A histidine sits in a loop next to a run of glycine-rich strands at this site on a Streptomyces N-acetyltransferase, the target of a nanobody (VHH) binder. All structures and binding outcomes here are predicted by computation, and none is measured.

Target sequence: MWAEGYPGVADVAVAGRVVRRWVEDGDPGVFGAYEIRLLGSDLAIGGIGFHGPPDEIGVVTVGYGLVPSERGKGYASEALRALVEAARRAGASGVKGDADLDNPPSHRVMEAAGMRCVAEDDKLRHFYLGL

Starting binder: QVQLVETGGGLVQAGGSLRLSCAASGSLSSLWNVGWFRQAPGKEREFVATIFIGTGPTYYADSVKGRFTISRDNGKNMVYLQMHSLKPEDTAIYYCAASRRFGLGLPEDYDYWGQGTQVTVSS

Modelled complex:
């Protein structure tokens, strides 16, 4: 069951496509994309994941999105904390993420997951957490 | 700034195949994902498929699952939509779209849009 405003993308479909594609073309494993689902109802409300595998110094880039009706309830920060822990277990050395300067909710999500702003340019705040 | 140009649209009989191409004017590496939307006459723009540029996962609308495949060409800044088993209800203008952030199936998740290419599936 999907929250209003999202297509029929499902956790099983993402996992199945990523796993099958990896076997044929390479599998990102932990460093792929995931659905954010409400506990209990199993309703998918957004997505979260890694832009790619760890870079040459072991750092991964994260990002997320939620349906508008489910924003501001702590779900994104909860999911991001889980993703950070998954990256730590998989041996990444750090996690980074970016948010638009005019997006305080995203800044708060990054901070709530333990990341801190380490740089800012004319468009983005850059967040980081060493693992 | 990214510009997107779609090609490959046309007229095809039901059951036929087409491959749409989306050329990006810059490196895809700055983008989180590239996808396709479509808009039939009198309807809202609807999600078709998306691919995450870095990791490769793909997502599809239920209506095209198993019939359409989205892919990218590393190094050529191209994203493709291979369409098989086309039906008259697939008739629409198809738009390539790209996002600077994690995007899924909502048009507002995407920052850059092409001008569209017409696909017409005759009975």

Numbering is sequential along each chain and follows no antibody scheme. In the starting model, binder W32 in CDR1 lies against that histidine, target H51, and binder F102 in CDR3 rests on the strands. CDR2 touches target P28, G32, A33 and V9. Each variant is built on the best design so far and compared with it, and all mutations are in the binder.

## Variant 1: T55K/Y59I

With T55K/Y59I in CDR2, predicted affinity decreases. Binder T55 originally rests on target P28 and G32, and binder Y59 on target V9, but the variant has no reliable placement. A long, charged lysine may suit that loop poorly, or isoleucine may be a poor substitute for the aromatic ring. Their effects cannot be separated, and the starting design is retained.

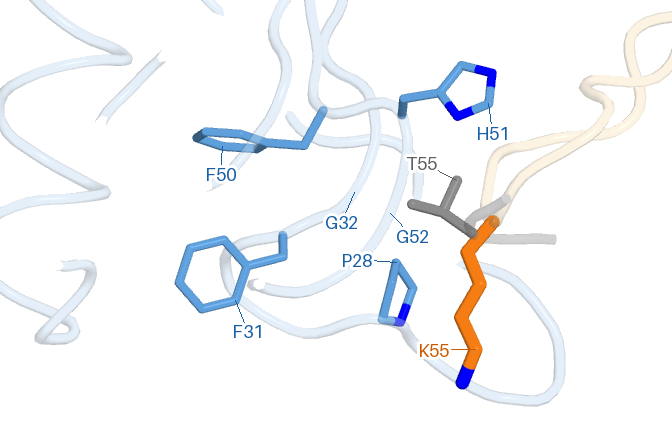
T55K near target P28, G32 and H51, with the old side chain gray, the new one orange and target residues blue. These views use one predicted model apiece and draw its polar contacts as dashes; the description keeps to bonds found in a majority of the models.

## Variant 2: P57G

The CDR2 mutation P57G is superior by the score and is carried forward. Proline packs against target A33, whereas glycine only grazes target E24. The binder shifts: its F52 now lies on target E24 and A33, and its T55 hydrogen-bonds to E24, while its L31 loses a backbone hydrogen bond to target H51. Removing the rigid proline plausibly lets CDR2 settle into a better fit.

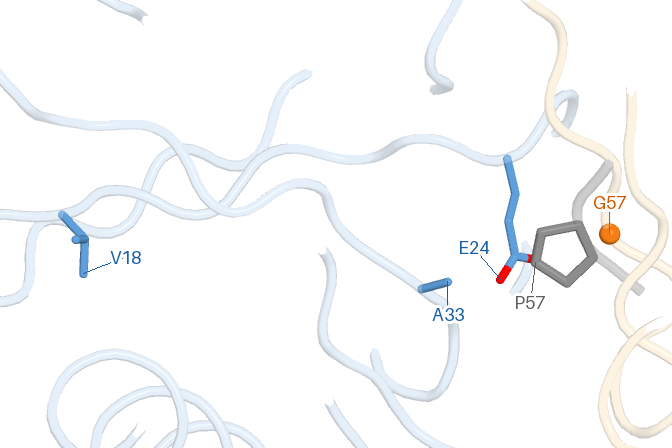
P57G with target V18, E24 and A33.

## Variant 3: W32S

W32S in CDR1 brings a large predicted loss. The tryptophan covers target H51, T61, V62 and G63, and with serine the complex cannot be modelled with confidence. A small hydroxyl side chain probably leaves bare the surface that the broad indole ring buries. Tryptophan stays.

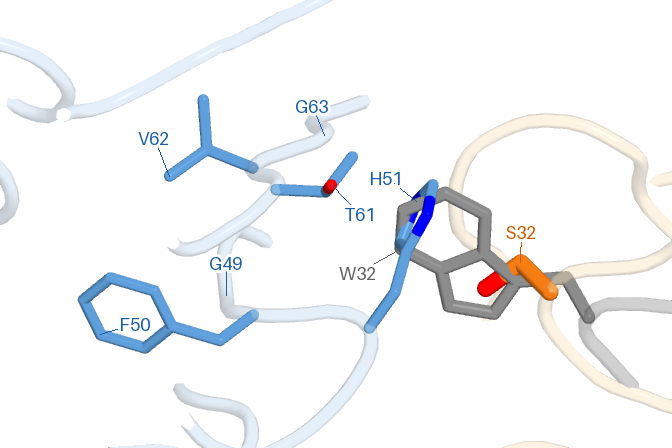
W32S beside target F50, H51, T61 and G63.

## Variant 4: W32A

Predicted affinity falls sharply with W32A. The tryptophan's packing from target H51 across to G63 again gives way to an uncertain pose. Alanine is nonpolar and fares badly too, which suggests that the missing ring matters more than serine's polarity. The P57G design remains the best so far.

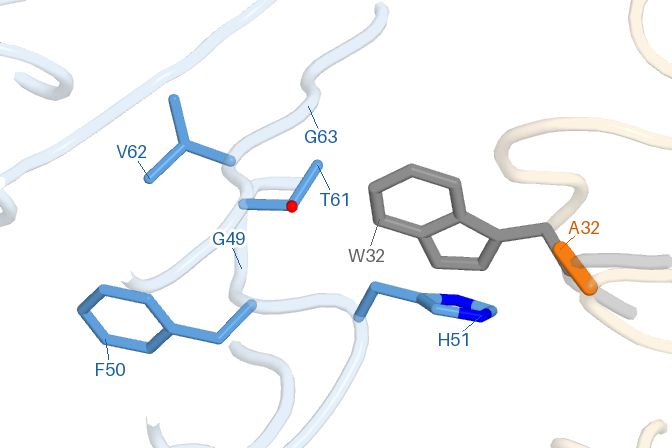
W32A laid onto the earlier design's pose, with target F50, H51, T61 and G63.

## Variant 5: R101Y

R101Y in CDR3 is far inferior by the score and is dropped. In the shifted pose, binder R101 forms the salt bridge to target D100 that binder R100 makes in the starting design. Tyrosine has no positive charge to offer the aspartate, a likely reason that no dependable pose emerges.

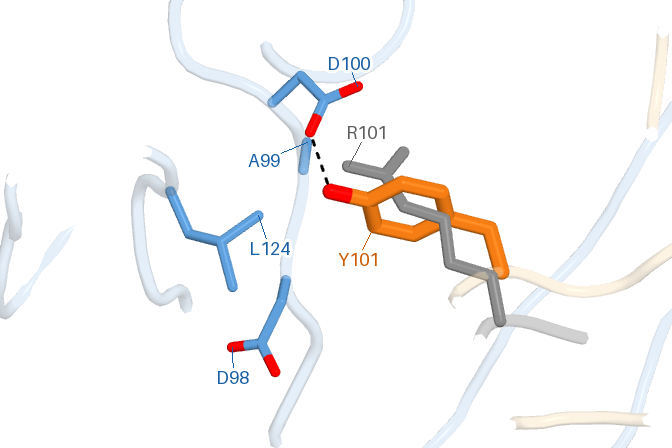
R101Y near target D98, A99 and D100.

## Variant 6: T58P

A large predicted loss follows T58P in CDR2. The backbone of binder T58 hydrogen-bonds to the backbone of target D25, while the proline variant has no well-defined placement. Proline lacks an amide hydrogen and restricts the chain, and either property could disrupt this pairing. Threonine is kept.

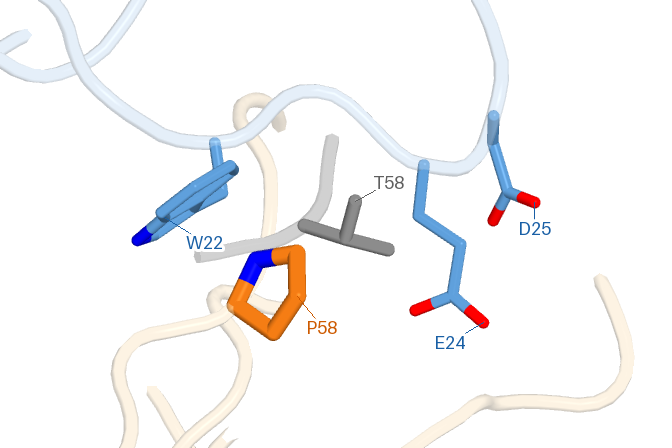
T58P with target W22, E24 and D25.

## Variant 7: W32D/F102W

Combining W32D in CDR1 with F102W in CDR3 greatly decreases predicted affinity, and both are discarded. Binder W32 normally covers the patch around target H51, and binder F102 lies on target A33, G47, I48, G63 and Y64. The variant yields no trustworthy pose. Given the earlier substitutions at position 32, losing that ring could explain the result alone, so little is learned about tryptophan at 102.

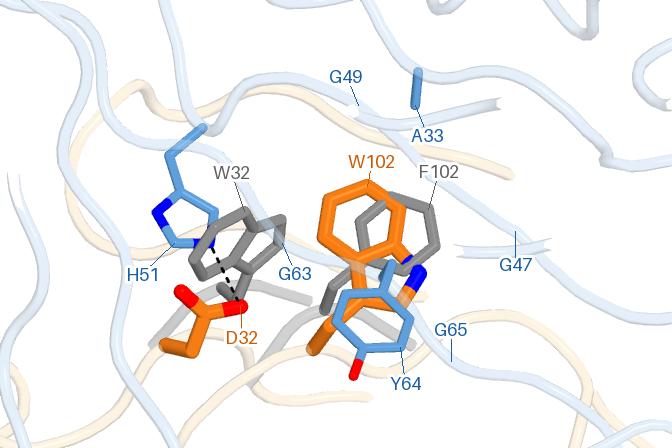
W32D/F102W among target A33, G47, H51, G63 and Y64.

## Variant 8: G54T

By the score, G54T in CDR2 is markedly inferior. The glycine only brushes target H51, G52 and P53, yet threonine leaves the binder without a confident placement. There may be no room for a side chain so near the target loop, or CDR2 may need a backbone shape that favors glycine. Glycine stays.

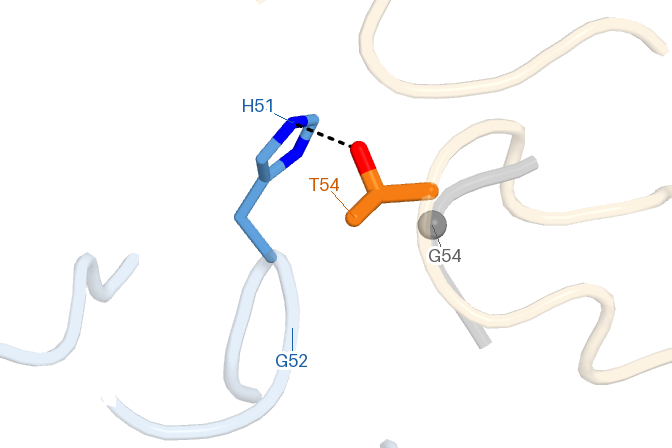
G54T next to target H51 and G52.

## Variant 9: F52S/Y59K

The CDR2 pair F52S/Y59K gives a predicted loss and is not kept. Binder F52 packs on target E24 and A33, and binder Y59 lies on target V23 and E35, hydrogen-bonding to the latter. Serine merely grazes target H51, and lysine grazes target R21 instead of pairing with E35.

The pose moves, restoring binder L31's bond to target H51 and bringing binder L104 onto target G46. However, binder T58 loses its bond to target D25, and binder L106 leaves target V67. Reduced aromatic packing is a plausible cause, though neither mutation is isolated.

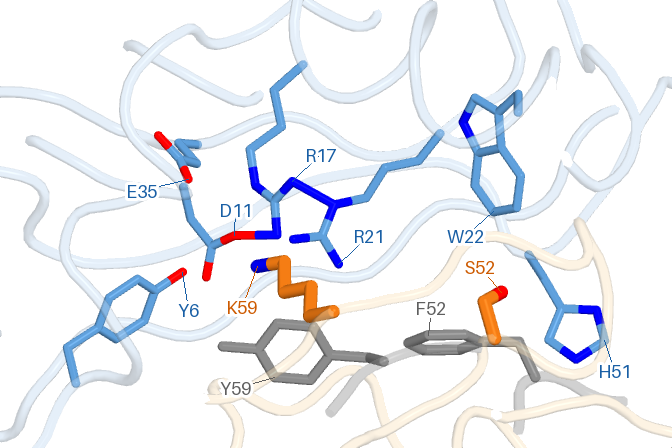
F52S/Y59K with target R21, W22, E35 and H51.

## Variant 10: G56S/L104M

Predicted affinity increases with G56S in CDR2 and L104M in CDR3, and both are carried forward. Binder position 56 has no persistent target contact as either glycine or serine. Binder L104 only skims target V23, E35, G46 and G47, whereas methionine packs against E35. Its longer, unbranched chain may reach this surface more easily, but serine could also help by shaping CDR2, so the gain belongs to the pair.

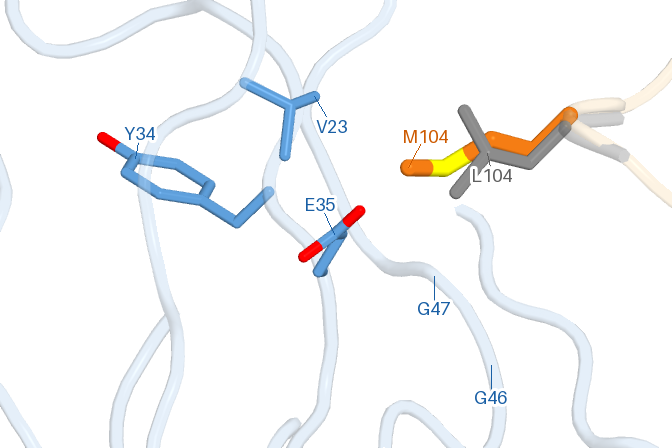
L104M near target V23, E35, G46 and G47.

## Variant 11: G105F

G105F in CDR3 leaves predicted affinity essentially unchanged. The glycine makes no lasting contact, while phenylalanine reaches target A44 and G46. A ring evidently fits here in the model, but the contacts do not explain why the extra packing brings no benefit. The mutation is not adopted.

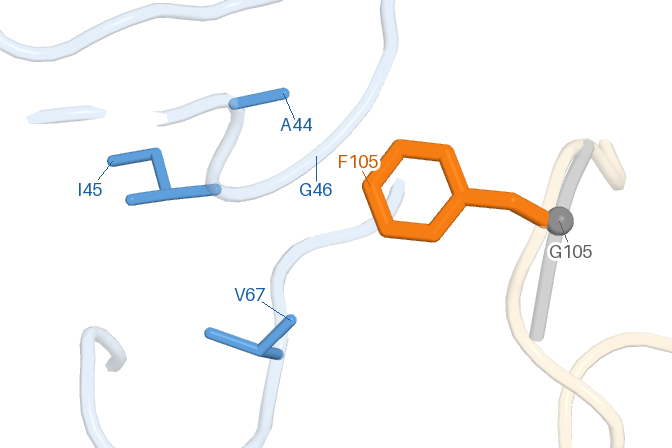
G105F beside target A44, I45 and G46.

## Variant 12: T55N/T58I

T55N/T58I in CDR2 is inferior by the score and is set aside. Binder T55 packs on target P28 and hydrogen-bonds to target E24. Asparagine keeps the packing but exchanges that bond for bonds to the backbone of target F31 and F50, while its own backbone pairs with that of target H51. Binder F102 also gains contact with target G49.

Isoleucine at binder position 58 touches target D25 but lacks threonine's backbone bond to it. That loss may outweigh the new bonds, although the two mutations are confounded.

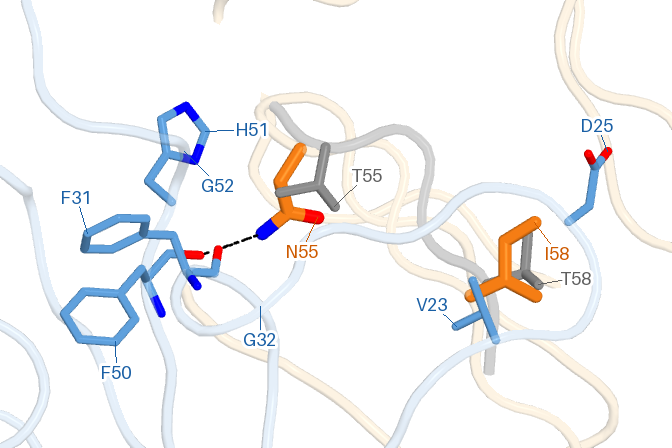
T55N/T58I with target D25, F31, F50 and H51.

## Variant 13: L31F

With L31F in CDR1, there is no appreciable predicted gain or loss. Leucine and phenylalanine both make only glancing contact with target H51, so the larger ring apparently finds little more to bury. Leucine is retained.

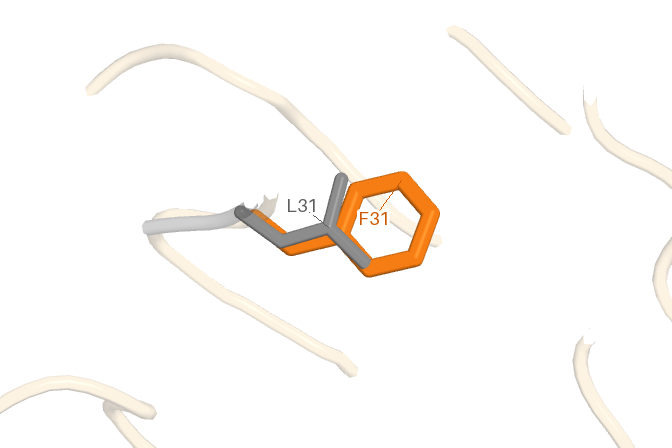
L31F, with no target residue close enough to be drawn.

## Variant 14: G54K/F102I

Predicted affinity drops steeply for G54K in CDR2 together with F102I in CDR3, and neither is kept. Binder G54 skirts the target loop from H51 to P53, binder F102 covers target G47, I48, G63 and Y64, and the variant cannot be placed reliably. Branched isoleucine may match these glycine-rich strands less well than a flat ring does. However, G54T alone also gives a large loss, so the lysine could be sufficient.

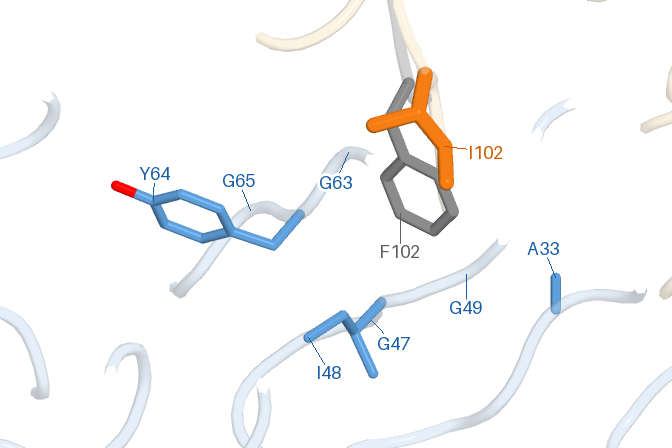
F102I laid onto the earlier design's pose, with target G47, I48, G63 and Y64.

## Variant 15: T55H

T55H in CDR2 produces a predicted gain and becomes the best design so far. Histidine gives up threonine's hydrogen bond to target E24 but keeps the contact with P28, adds packing on target G32 and G52, and bonds to the backbone of target F50. Binder F102 extends onto target G49.

Glycines leave the backbone exposed, which suits a flat ring that can also hydrogen-bond. The asparagine variant likewise makes the F50 and G49 contacts, so the ring's packing may be the advantage, though T58I clouds that comparison.

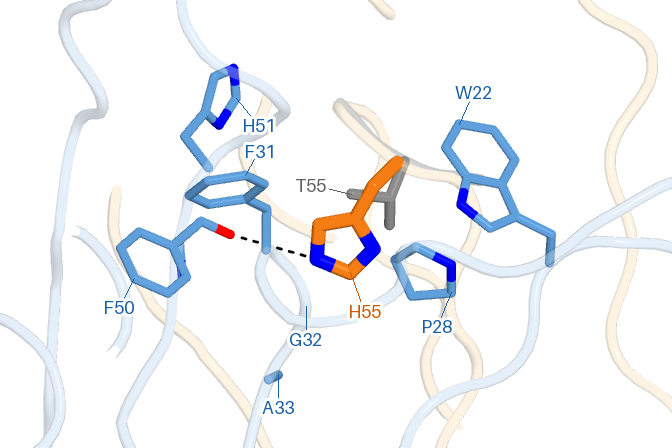
T55H among target P28, G32, F50 and H51.

## Variant 16: S56V

The score rates S56V in CDR2 inferior, so serine stays. Serine has no stable target contact, and valine lightly touches target R21 and D25. Binder L31 and H55 also gain backbone hydrogen bonds to target H51. These additions do not explain the loss, although a branched, nonpolar residue may suit the loop or its charged neighbors poorly.

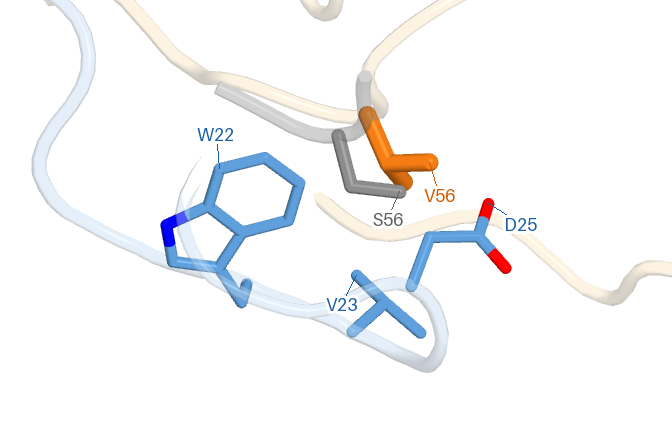
S56V near target W22, V23 and D25.

## Variant 17: Y59E

Y59E in CDR2 decreases predicted affinity and is not carried forward. Tyrosine packs against target E35 and hydrogen-bonds to it, whereas glutamate puts a second negative charge close by. Repulsion and the missing ring probably both contribute. Binder L31 regains its bond to target H51, and binder M104 adds packing on target G46 and G65, but these do not compensate.

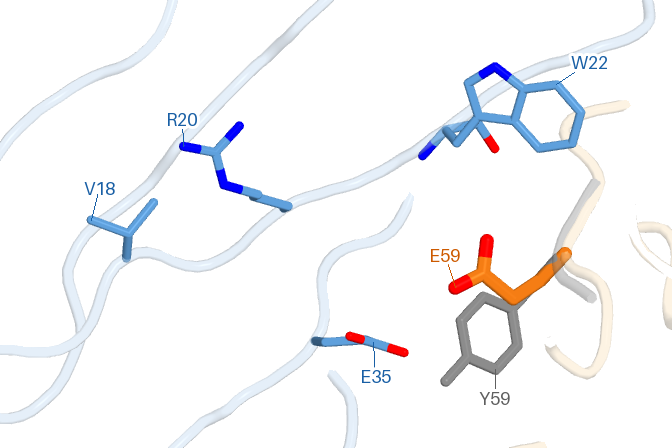
Y59E with target R20, W22 and E35.

## What the predictions favor

The best design overall is variant 15, carrying T55H/G56S/P57G/L104M. It is far superior to the starting design by the score, and its interface is predicted with moderate confidence.

Final binder: QVQLVETGGGLVQAGGSLRLSCAASGSLSSLWNVGWFRQAPGKEREFVATIFIGHSGTYYADSVKGRFTISRDNGKNMVYLQMHSLKPEDTAIYYCAASRRFGMGLPEDYDYWGQGTQVTVSS

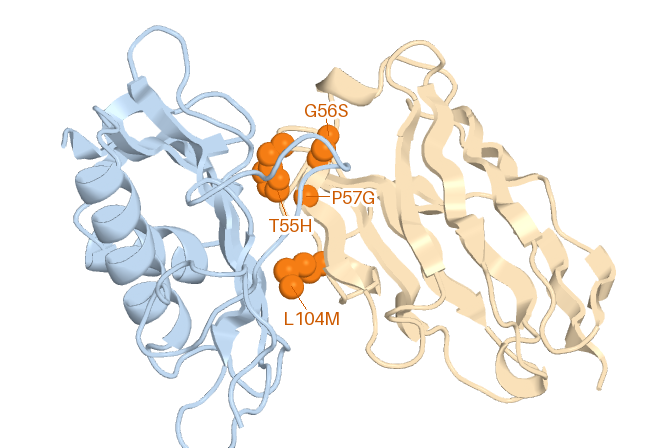
The final complex, with the target pale blue, the binder pale orange and side chains that differ from the start as orange spheres.

The predictions favor flat rings against this glycine-rich surface. Binder W32 covers target F50, H51, T61 and V62, and small replacements bring large predicted losses. Binder F102 spans target A33, G47 to G49, G63 and Y64, and binder F52 also rests on A33, although neither phenylalanine is mutated alone. At binder position 55, histidine offers both packing on the target loops and a hydrogen bond to the F50 backbone.

Target E35 appears to prefer the ring and hydroxyl of binder Y59, with the flexible binder M104 alongside, while binder L106 supplies nonpolar contact with target V67. Elsewhere in the binder, the models favor glycine at 54 and 57, serine over valine at 56, and retention of T58 and the positively charged R101.

The changes to avoid are shrinking W32, adding a side chain at 54, placing proline at 58, removing the charge at 101 and putting an acid beside target E35. Extra bulk at binder position 31 or 105 gives no predicted benefit, and added contacts do not by themselves mean higher predicted affinity.